Student: Which surface of the target does this binder cover?

Tutor: A helical face bearing several arginines, along with the neighboring strands and loops, on an Rrf2 family transcriptional regulator. All the structures and binding effects here come from computation rather than measurement.

Student: The target sequence is: MKLNRIDQIAKPRFRIAVHVLVWLAQSGGVLSSATIAAQVKTHATFLRRVMAQLTRAGIVEAKEGRVGGYYMTKCPKELTLADIYRSLPEEREEDSQEELDCGEVGVQLDRHLESLMNQAEQQLILFLGRYTLADVMDSIGFGQVEPSEELLEIKKEGRLL

The starting design, a 64-residue minibinder, is: SKEEELRADFAEFKRENAREFARQVAEIRRRGGSEEDIERVRRRFQQIEKMYLRDFVDEWRASQ

Here is the predicted structure of the unmutated complex.
């Protein structure tokens, strides 16, 4: 029921990103893109973009190799929903809507509305900062798992490099 | 066509990836970060492109 509201209130890819991170955290290891796609049934382009965005933000890392995949670099207890929200830049398709051709008053109105909406977004970010990925997982009955030995080895190699 | 859509998607991804790489390098330099920090970001962005391309190719092959 509220999933459509999530898409309307938050950035379009926020829900997808949270789903991906829940599965990565639940696995405690490295998941291939194919495995993630099987769990998060979304358009392939959206998944590729979300994975790229999460990796750029340092929330996940890619493992090299033929059997490579992704793993979380952040602890679910320390990763807030606000961190996830901020990792997803605005899509420029929102700006592809035709702008109203209006006079000086209309331009001033649009600037004021933009300022108000930016303030509202800051309140959303503050609210999301109260909840971690671990909180969300606990709420839906998923417990935290320890990192696999393979993941611990990957993280040790990454820190040495 | 599907091919044109996929090529356009990859081209847009590369522009976005390059733009964000430059932004992160600039931020590292602003705060006095090291060349080692920049190299770490470079490796991350190279991996992002490798994985994006791999998934892109897999989708392309599946569409044949």
């Amino acid at each position: 029921m509220k999933l459509n509201r999530i898409d309307q209130i938050a950035k379009p890819r926020f829900r997808i990103a949270v789903h991906v991170l829940v599965w990565l955290a639940q696995s405690g290891g490295v998941l291939s893109s194919a495995t993630i796609a099987a769990q998060v049934k979304t358009h392939a382009t959206f998944l590729r973009r979300v994975m790229a965005q999460l990796t750029r933000a340092g929330i996940v890392e890619a493992k090299e190799g033929r059997v490579g995949g992704y793993y979380m670099t952040k602890c679910p207890k320390e990763l807030t929903l606000a961190d996830i929200y901020r990792s997803l830049p605005e899509e420029r398709e929102e700006d592809s809507q035709e702008e109203l051709d209006c006079g000086e008053v209309g331009v001033q109105l649009d600037r004021h509305l933009e300022s108000l909406m930016n303030q509202a977004e800051q309140q959303l970010i503050l609210f999301l900062g109260r909840y971690t990925l671990a909180d969300v997982m606990d709420s839906i009955g998923f417990g935290q798992v320890e990192p696999s030995e393979e993941l611990l080895e990957i993280k040790k190699e990454g820190r040495l490099l | 066509s599907k091919e044109e859509e996929l090529r356009a998607d990859f081209a847009e991804f590369k522009r976005e990836n390059a733009r964000e790489f430059a932004r992160q390098v600039a931020e590292i330099r602003r705060r006095g970060g090291s060349e080692e920090d920049i190299e770490r970001v470079r490796r991350r962005f190279q991996q992002i492109e490798k994985m994006y391309l791999r998934d892109f190719v897999d989708e392309w092959r599946a569409s044949q």

In the first round, is changing the binder's Asp9 to Leu likely to hurt the interaction?

Tutor: Yes, it is predicted to hurt. Asp9, in the binder's first helix, forms salt bridges with target Arg48 and Arg49. Leucine makes no lasting contact, and binder Tyr52 also loses its hydrogen bond to target Arg49. This positive patch probably favors an acidic partner.

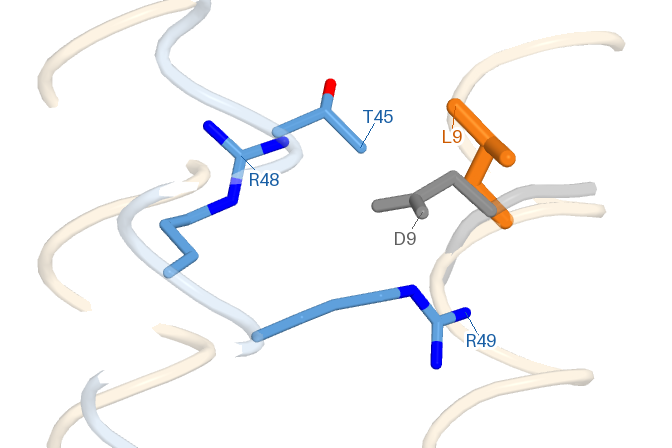
Asp9 to Leu near target Thr45, Arg48 and Arg49, with the old side chain gray, the new one orange and target residues blue. Dashes in these pictures mark polar contacts in a single prediction; some don't hold up in repeat predictions, and the text doesn't count them.

Student: Is Asp9 to Trp with Met51 to Phe an upgrade?

Tutor: No, a large predicted downgrade, with no reliable binding arrangement. Tryptophan removes the acid, and phenylalanine puts a rigid ring where flexible Met51, in the second helix, fits against target Ala62 and Tyr70. Either could be responsible.

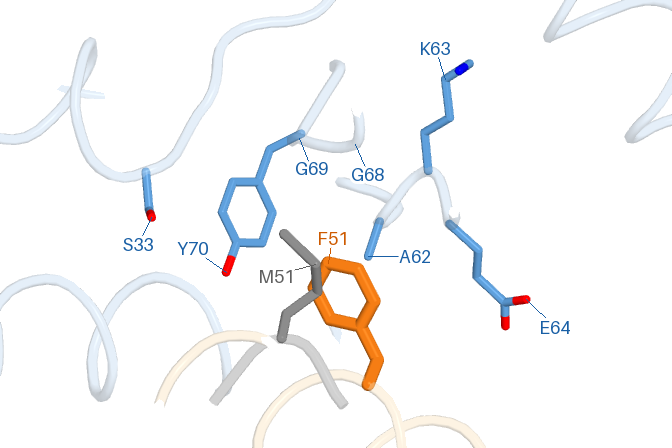
Met51 to Phe near target Ala62, Gly69 and Tyr70.

Student: Does Arg43 to Gln bring stronger binding?

Tutor: No, predicted binding roughly matches the start, which remains the best design so far. Neither side chain at this second-helix position steadily engages the target.

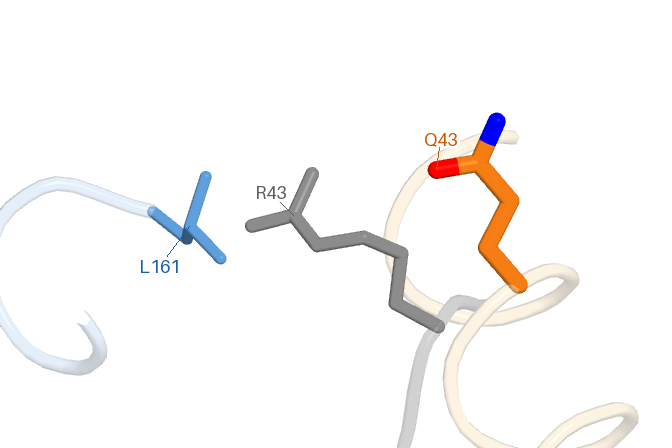
Arg43 to Gln, shown with target Leu161.

Student: Where does Glu16 to Gln with Asp55 to His land?

Tutor: Far below the start, in a prediction that cannot place the binder with confidence. Glu16 in the first helix pairs with target Arg56, while Asp55 in the second hydrogen-bonds to target Ser33 and lies against target Arg48. Both substitutions remove negative charge beside an arginine, a plausible cost.

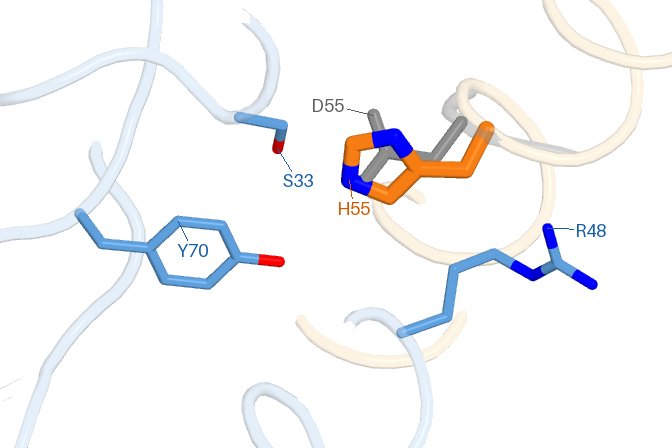
Asp55 to His, overlaid on the earlier design's pose, near target Ser33, Arg48 and Tyr70.

Student: Is Asp9 to Glu with Asn17 to Glu likely to hurt?

Tutor: No, it is predicted to help, and both carry forward. The longer Glu9 keeps the salt bridge to target Arg48, reaches target Thr45, and trades the bridge to target Arg49 for a backbone hydrogen bond. Along the same helix, Glu17 turns a hydrogen bond with target Arg56 into a salt bridge, though binder Glu16 loses its own. Neither substitution can take sole credit.

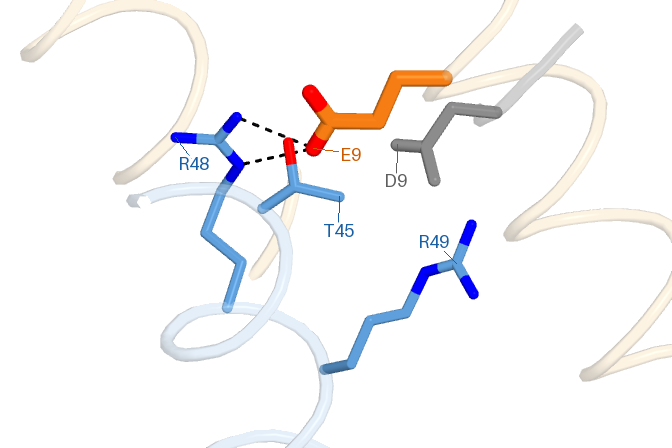
Asp9 to Glu near target Thr45, Arg48 and Arg49.

Student: Is Tyr52 to Asp an upgrade on that?

Tutor: No, a steep computed downgrade, leaving the complex uncertain. Tyr52, in the second helix, rests against target Arg48 and Arg49 and hydrogen-bonds to the latter. A short acid apparently cannot replace the ring's broad surface, even beside arginines.

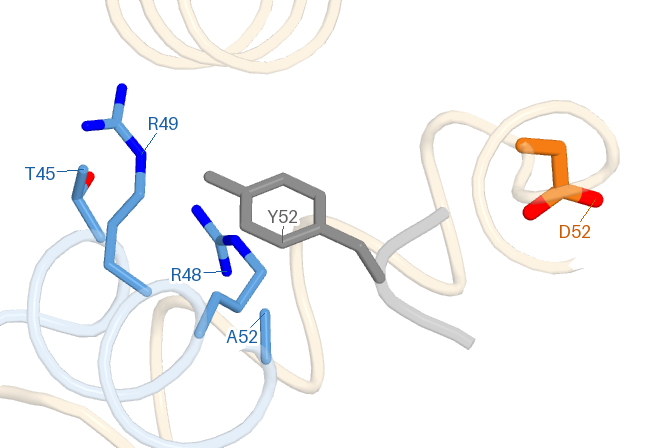
Tyr52 to Asp, overlaid on the earlier pose, near target Arg48, Arg49 and Ala52.

Student: Does Asp55 to Asn with Glu59 to Lys strengthen binding?

Tutor: No, predicted binding weakens greatly, and no dependable pose emerges. Asp55 touches target Ser33, Arg48 and Tyr70, and Glu59, a turn further along, forms a salt bridge with that arginine. Neutralizing one acid and reversing the other may replace attraction with repulsion.

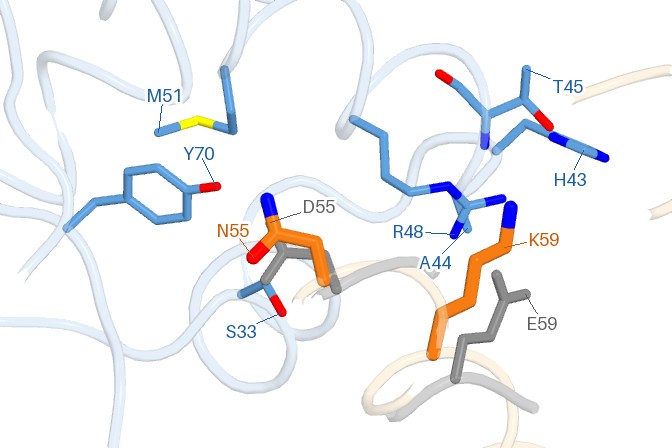
Asp55 to Asn and Glu59 to Lys near target Ser33, Ala44, Arg48 and Tyr70.

Student: Where does Phe13 to Asn with Glu17 to Asn land relative to the best design so far?

Tutor: Above it in the predictions, so both are kept. In the first helix, Phe13 gives up packing against target Arg49 and Ala52, and Asn13 hydrogen-bonds to target Arg56 instead. Position 17 returns to its original asparagine and its hydrogen bond with that arginine, whose backbone binder Gln24 engages again. Amide oxygens suit arginine's hydrogen-bond donors, which may explain the pair's gain.

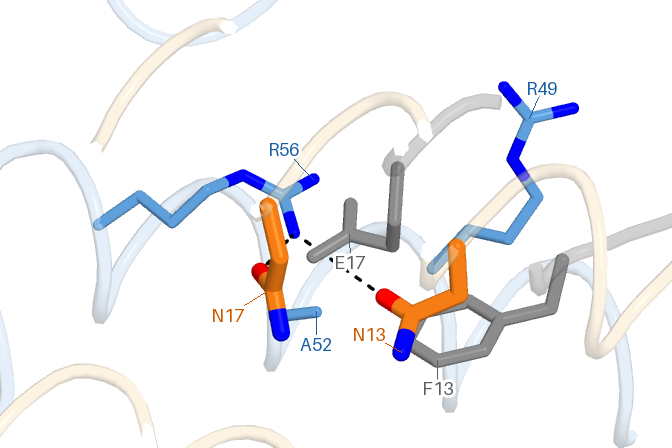
Phe13 to Asn and Glu17 to Asn near target Arg49, Ala52 and Arg56.

Student: Is Tyr52 to Glu with Arg54 to His likely to hurt?

Tutor: Yes, the predicted harm is large, and the binder's placement is unresolved. The ring covering target Arg48, Arg49 and Ala52 is gone. Histidine may also be too short to replace Arg54, which reaches from the second helix to the backbone of target Gly65 in a loop.

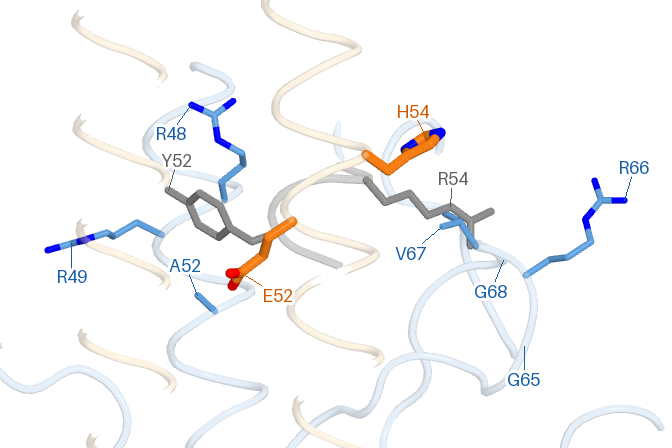
Tyr52 to Glu and Arg54 to His near target Arg48, Arg49, Gly65 and Gly68.

Student: Is Ile48 to Val an upgrade?

Tutor: No, a major predicted downgrade. Both side chains, on the second helix, nestle against target Ala52, Thr55 and Arg56, but with valine, binder Asn13 and Gln24 lose their hydrogen bonds to that arginine. The smaller residue may shift how the helices sit, though contacts gained elsewhere make so large a drop hard to explain.

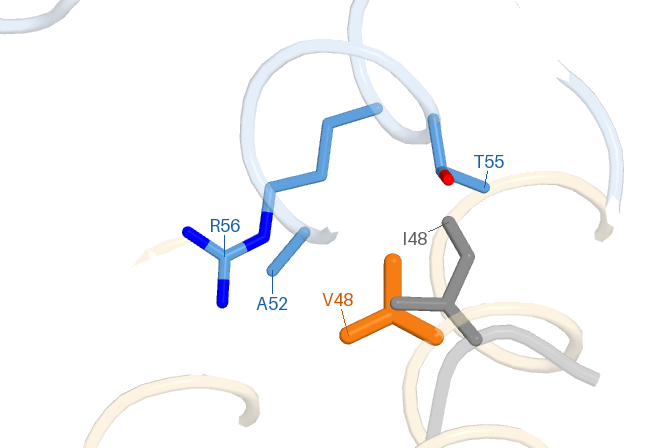
Ile48 to Val near target Ala52, Thr55 and Arg56.

Student: Does Asn17 to Trp with Phe56 to Asp give stronger binding?

Tutor: No, modelled binding is much weaker, without a trustworthy pose. A bulky ring replaces the amide bonded to target Arg56, and a small acid replaces the second-helix ring lying on target Arg48. Crowding, lost packing or both could matter.

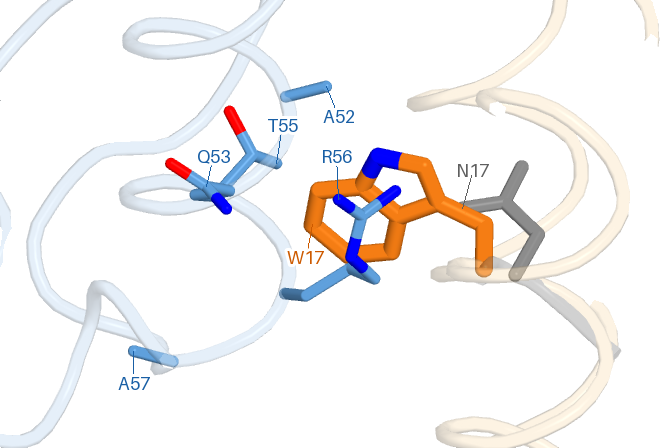
Asn17 to Trp, overlaid on the earlier pose, near target Gln53 and Arg56.

Student: Where does Gln47 to Asn land?

Tutor: On par, as predicted binding goes, so Gln47 stays. From the second helix, glutamine touches target Ala62 and Glu64 and hydrogen-bonds to the alanine's backbone. The shorter asparagine keeps only the contact with target Glu64, suggesting that bond is dispensable.

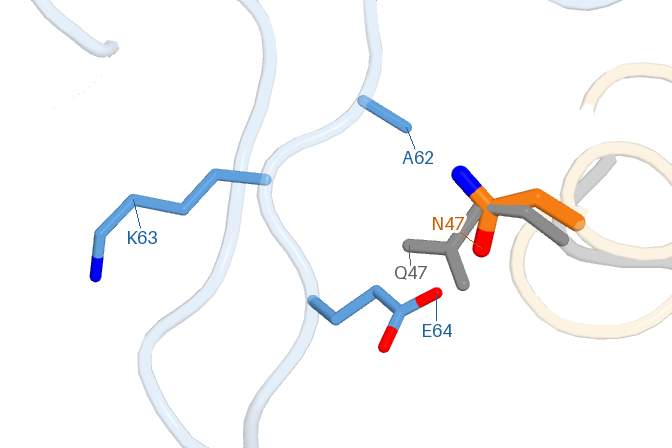
Gln47 to Asn near target Ala62, Lys63 and Glu64.

Student: Is Lys50 to Met with Asp55 to Asn likely to hurt?

Tutor: Yes, it is expected to hurt badly, and no convincing complex forms. Methionine cannot keep the salt bridge from second-helix Lys50 to target Glu64, and asparagine removes the charge beside target Ser33 and Arg48. Suspicion falls on losing Asp55 again, but its effect is not isolated.

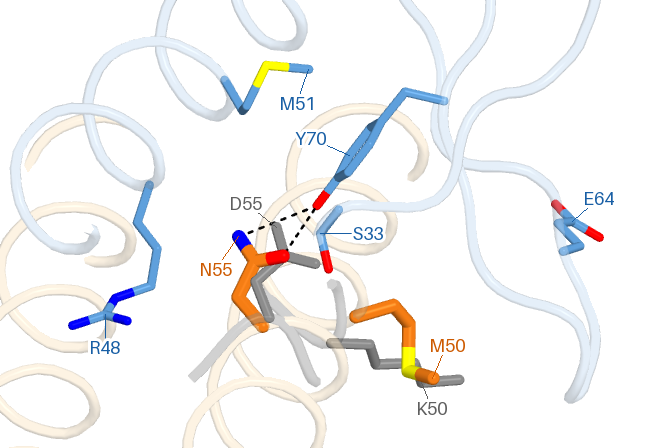
Lys50 to Met and Asp55 to Asn near target Ser33, Arg48, Glu64 and Tyr70.

Student: Is Glu20 to Asp an upgrade?

Tutor: No, a large computed downgrade, with the binding mode in doubt. Glu20, in the first helix, leans on target Arg56. Aspartate keeps the charge but is a carbon shorter, so reach may matter, although that contact hardly explains the size of the loss.

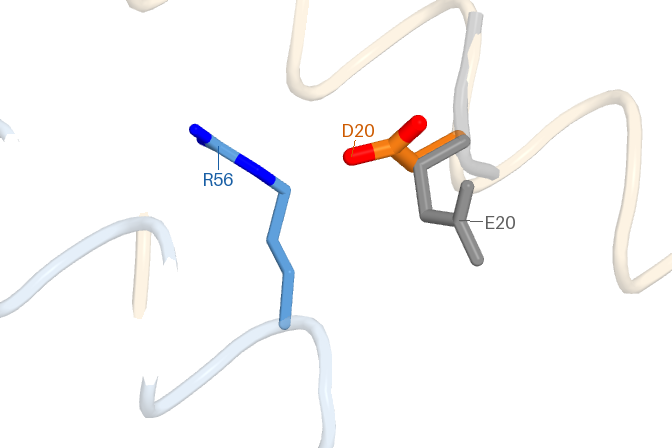
Glu20 to Asp, overlaid on the earlier pose, beside target Arg56.

Student: Does Glu9 to His with Arg44 to Ile strengthen binding?

Tutor: No, predicted binding falls sharply, and the binder has no settled placement. Histidine lacks the acid that engages target Thr45 and Arg48. Isoleucine cannot reproduce second-helix Arg44's salt bridge with target Glu61 or its hydrogen bonds to the backbone of target Thr55 and Arg56. Both losses may contribute.

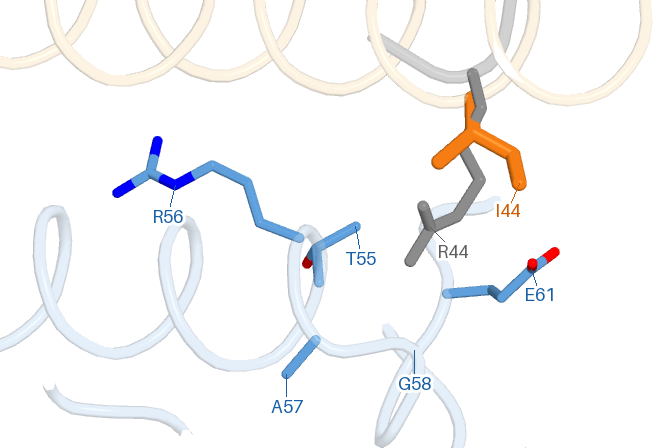
Arg44 to Ile, overlaid on the earlier pose, near target Thr55, Arg56 and Glu61.

Student: Where does Met51 to Val with Arg54 to Ala land?

Tutor: Far below the best design so far, by prediction. Valine still touches target Ala62 and Tyr70 but misses target Gly69, while alanine gives up the contacts with target Gly65 and Gly68. Binder Asp55 loses some packing too. This strand and loop region seems to need longer side chains.

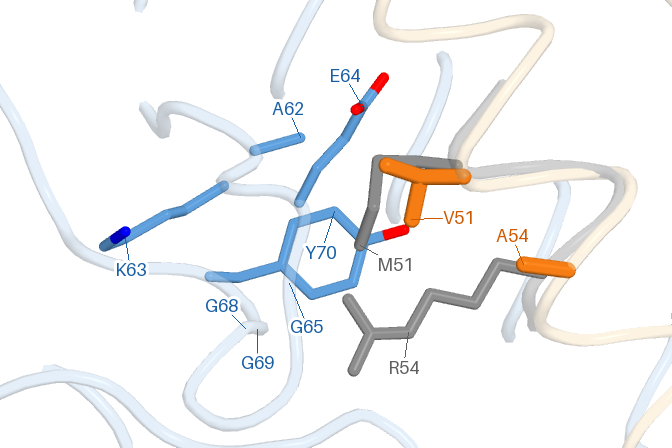
Met51 to Val and Arg54 to Ala near target Ala62, Gly65, Gly68, Gly69 and Tyr70.

Student: Is Phe56 to Ile likely to hurt?

Tutor: No, it is predicted to help, and it carries forward. Isoleucine sits against target Arg48 as phenylalanine does. A smaller hydrophobic group may fit better, but the contacts do not explain the gain: binder Met51, Tyr52 and Asp55 each lose some packing.

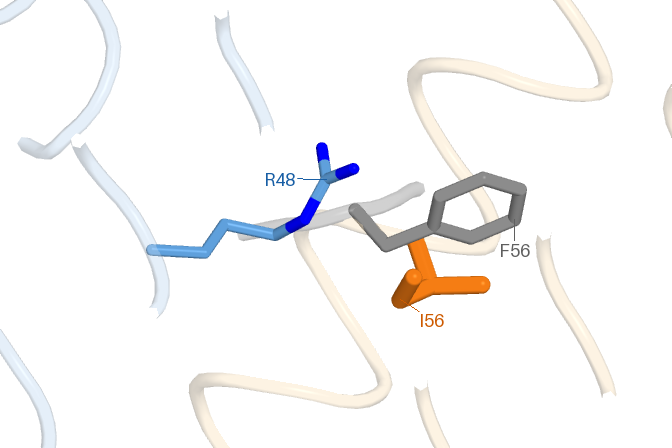
Phe56 to Ile beside target Arg48.

Student: Is Val41 to Leu with Gln47 to Arg an upgrade?

Tutor: No, more of a predicted sidegrade, and neither is kept. Position 41, in the second helix, has no persistent target contact either way. Arg47 exchanges glutamine's hydrogen bond to target Glu64 for a salt bridge with target Glu61 and packing against target Ala62 and Glu64, apparently an even trade.

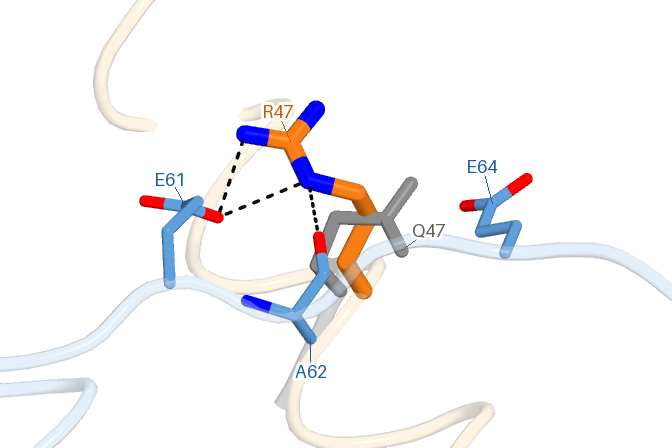
Gln47 to Arg near target Glu61, Ala62 and Glu64.

Student: Which design ranks highest overall?

Tutor: The one carrying Asp9 to Glu, Phe13 to Asn and Phe56 to Ile. It is predicted to bind far better than the start, with a confidently modelled interface.

Its sequence is: SKEEELRAEFAENKRENAREFARQVAEIRRRGGSEEDIERVRRRFQQIEKMYLRDIVDEWRASQ

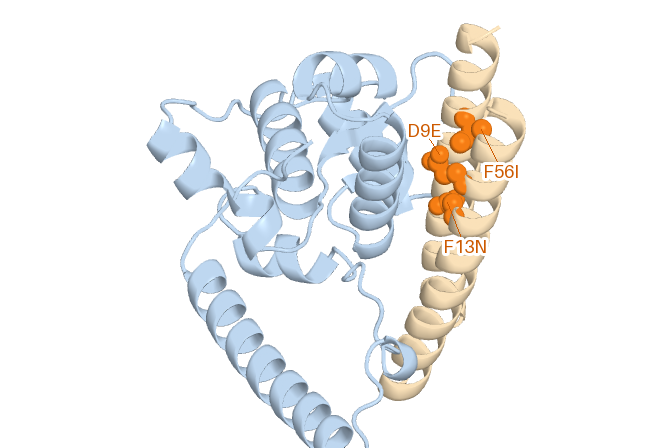
The final complex, with the target pale blue, the binder pale orange and side chains that differ from the start as orange spheres.

Student: What does this target want from a binder?

Tutor: The predictions favor surrounding its arginines with both polar partners and packing. Around target Arg48, that means acids at binder positions 9, 55 and 59, tyrosine at 52, and isoleucine over phenylalanine at 56. Around target Arg56, they favor asparagines at binder positions 13 and 17, glutamates at 16 and 20, and isoleucine at 48. Toward the target's strands and loops, they favor the binder's long Met51 and basic Arg44, Lys50 and Arg54. Many of these preferences rest on paired substitutions, so they are less certain individually.

Binder positions 41, 43 and 47 tolerate the changes tried. The predictions argue against removing acids near the arginines, trading packing rings for acids, and shortening Ile48 or Glu20 by even one carbon.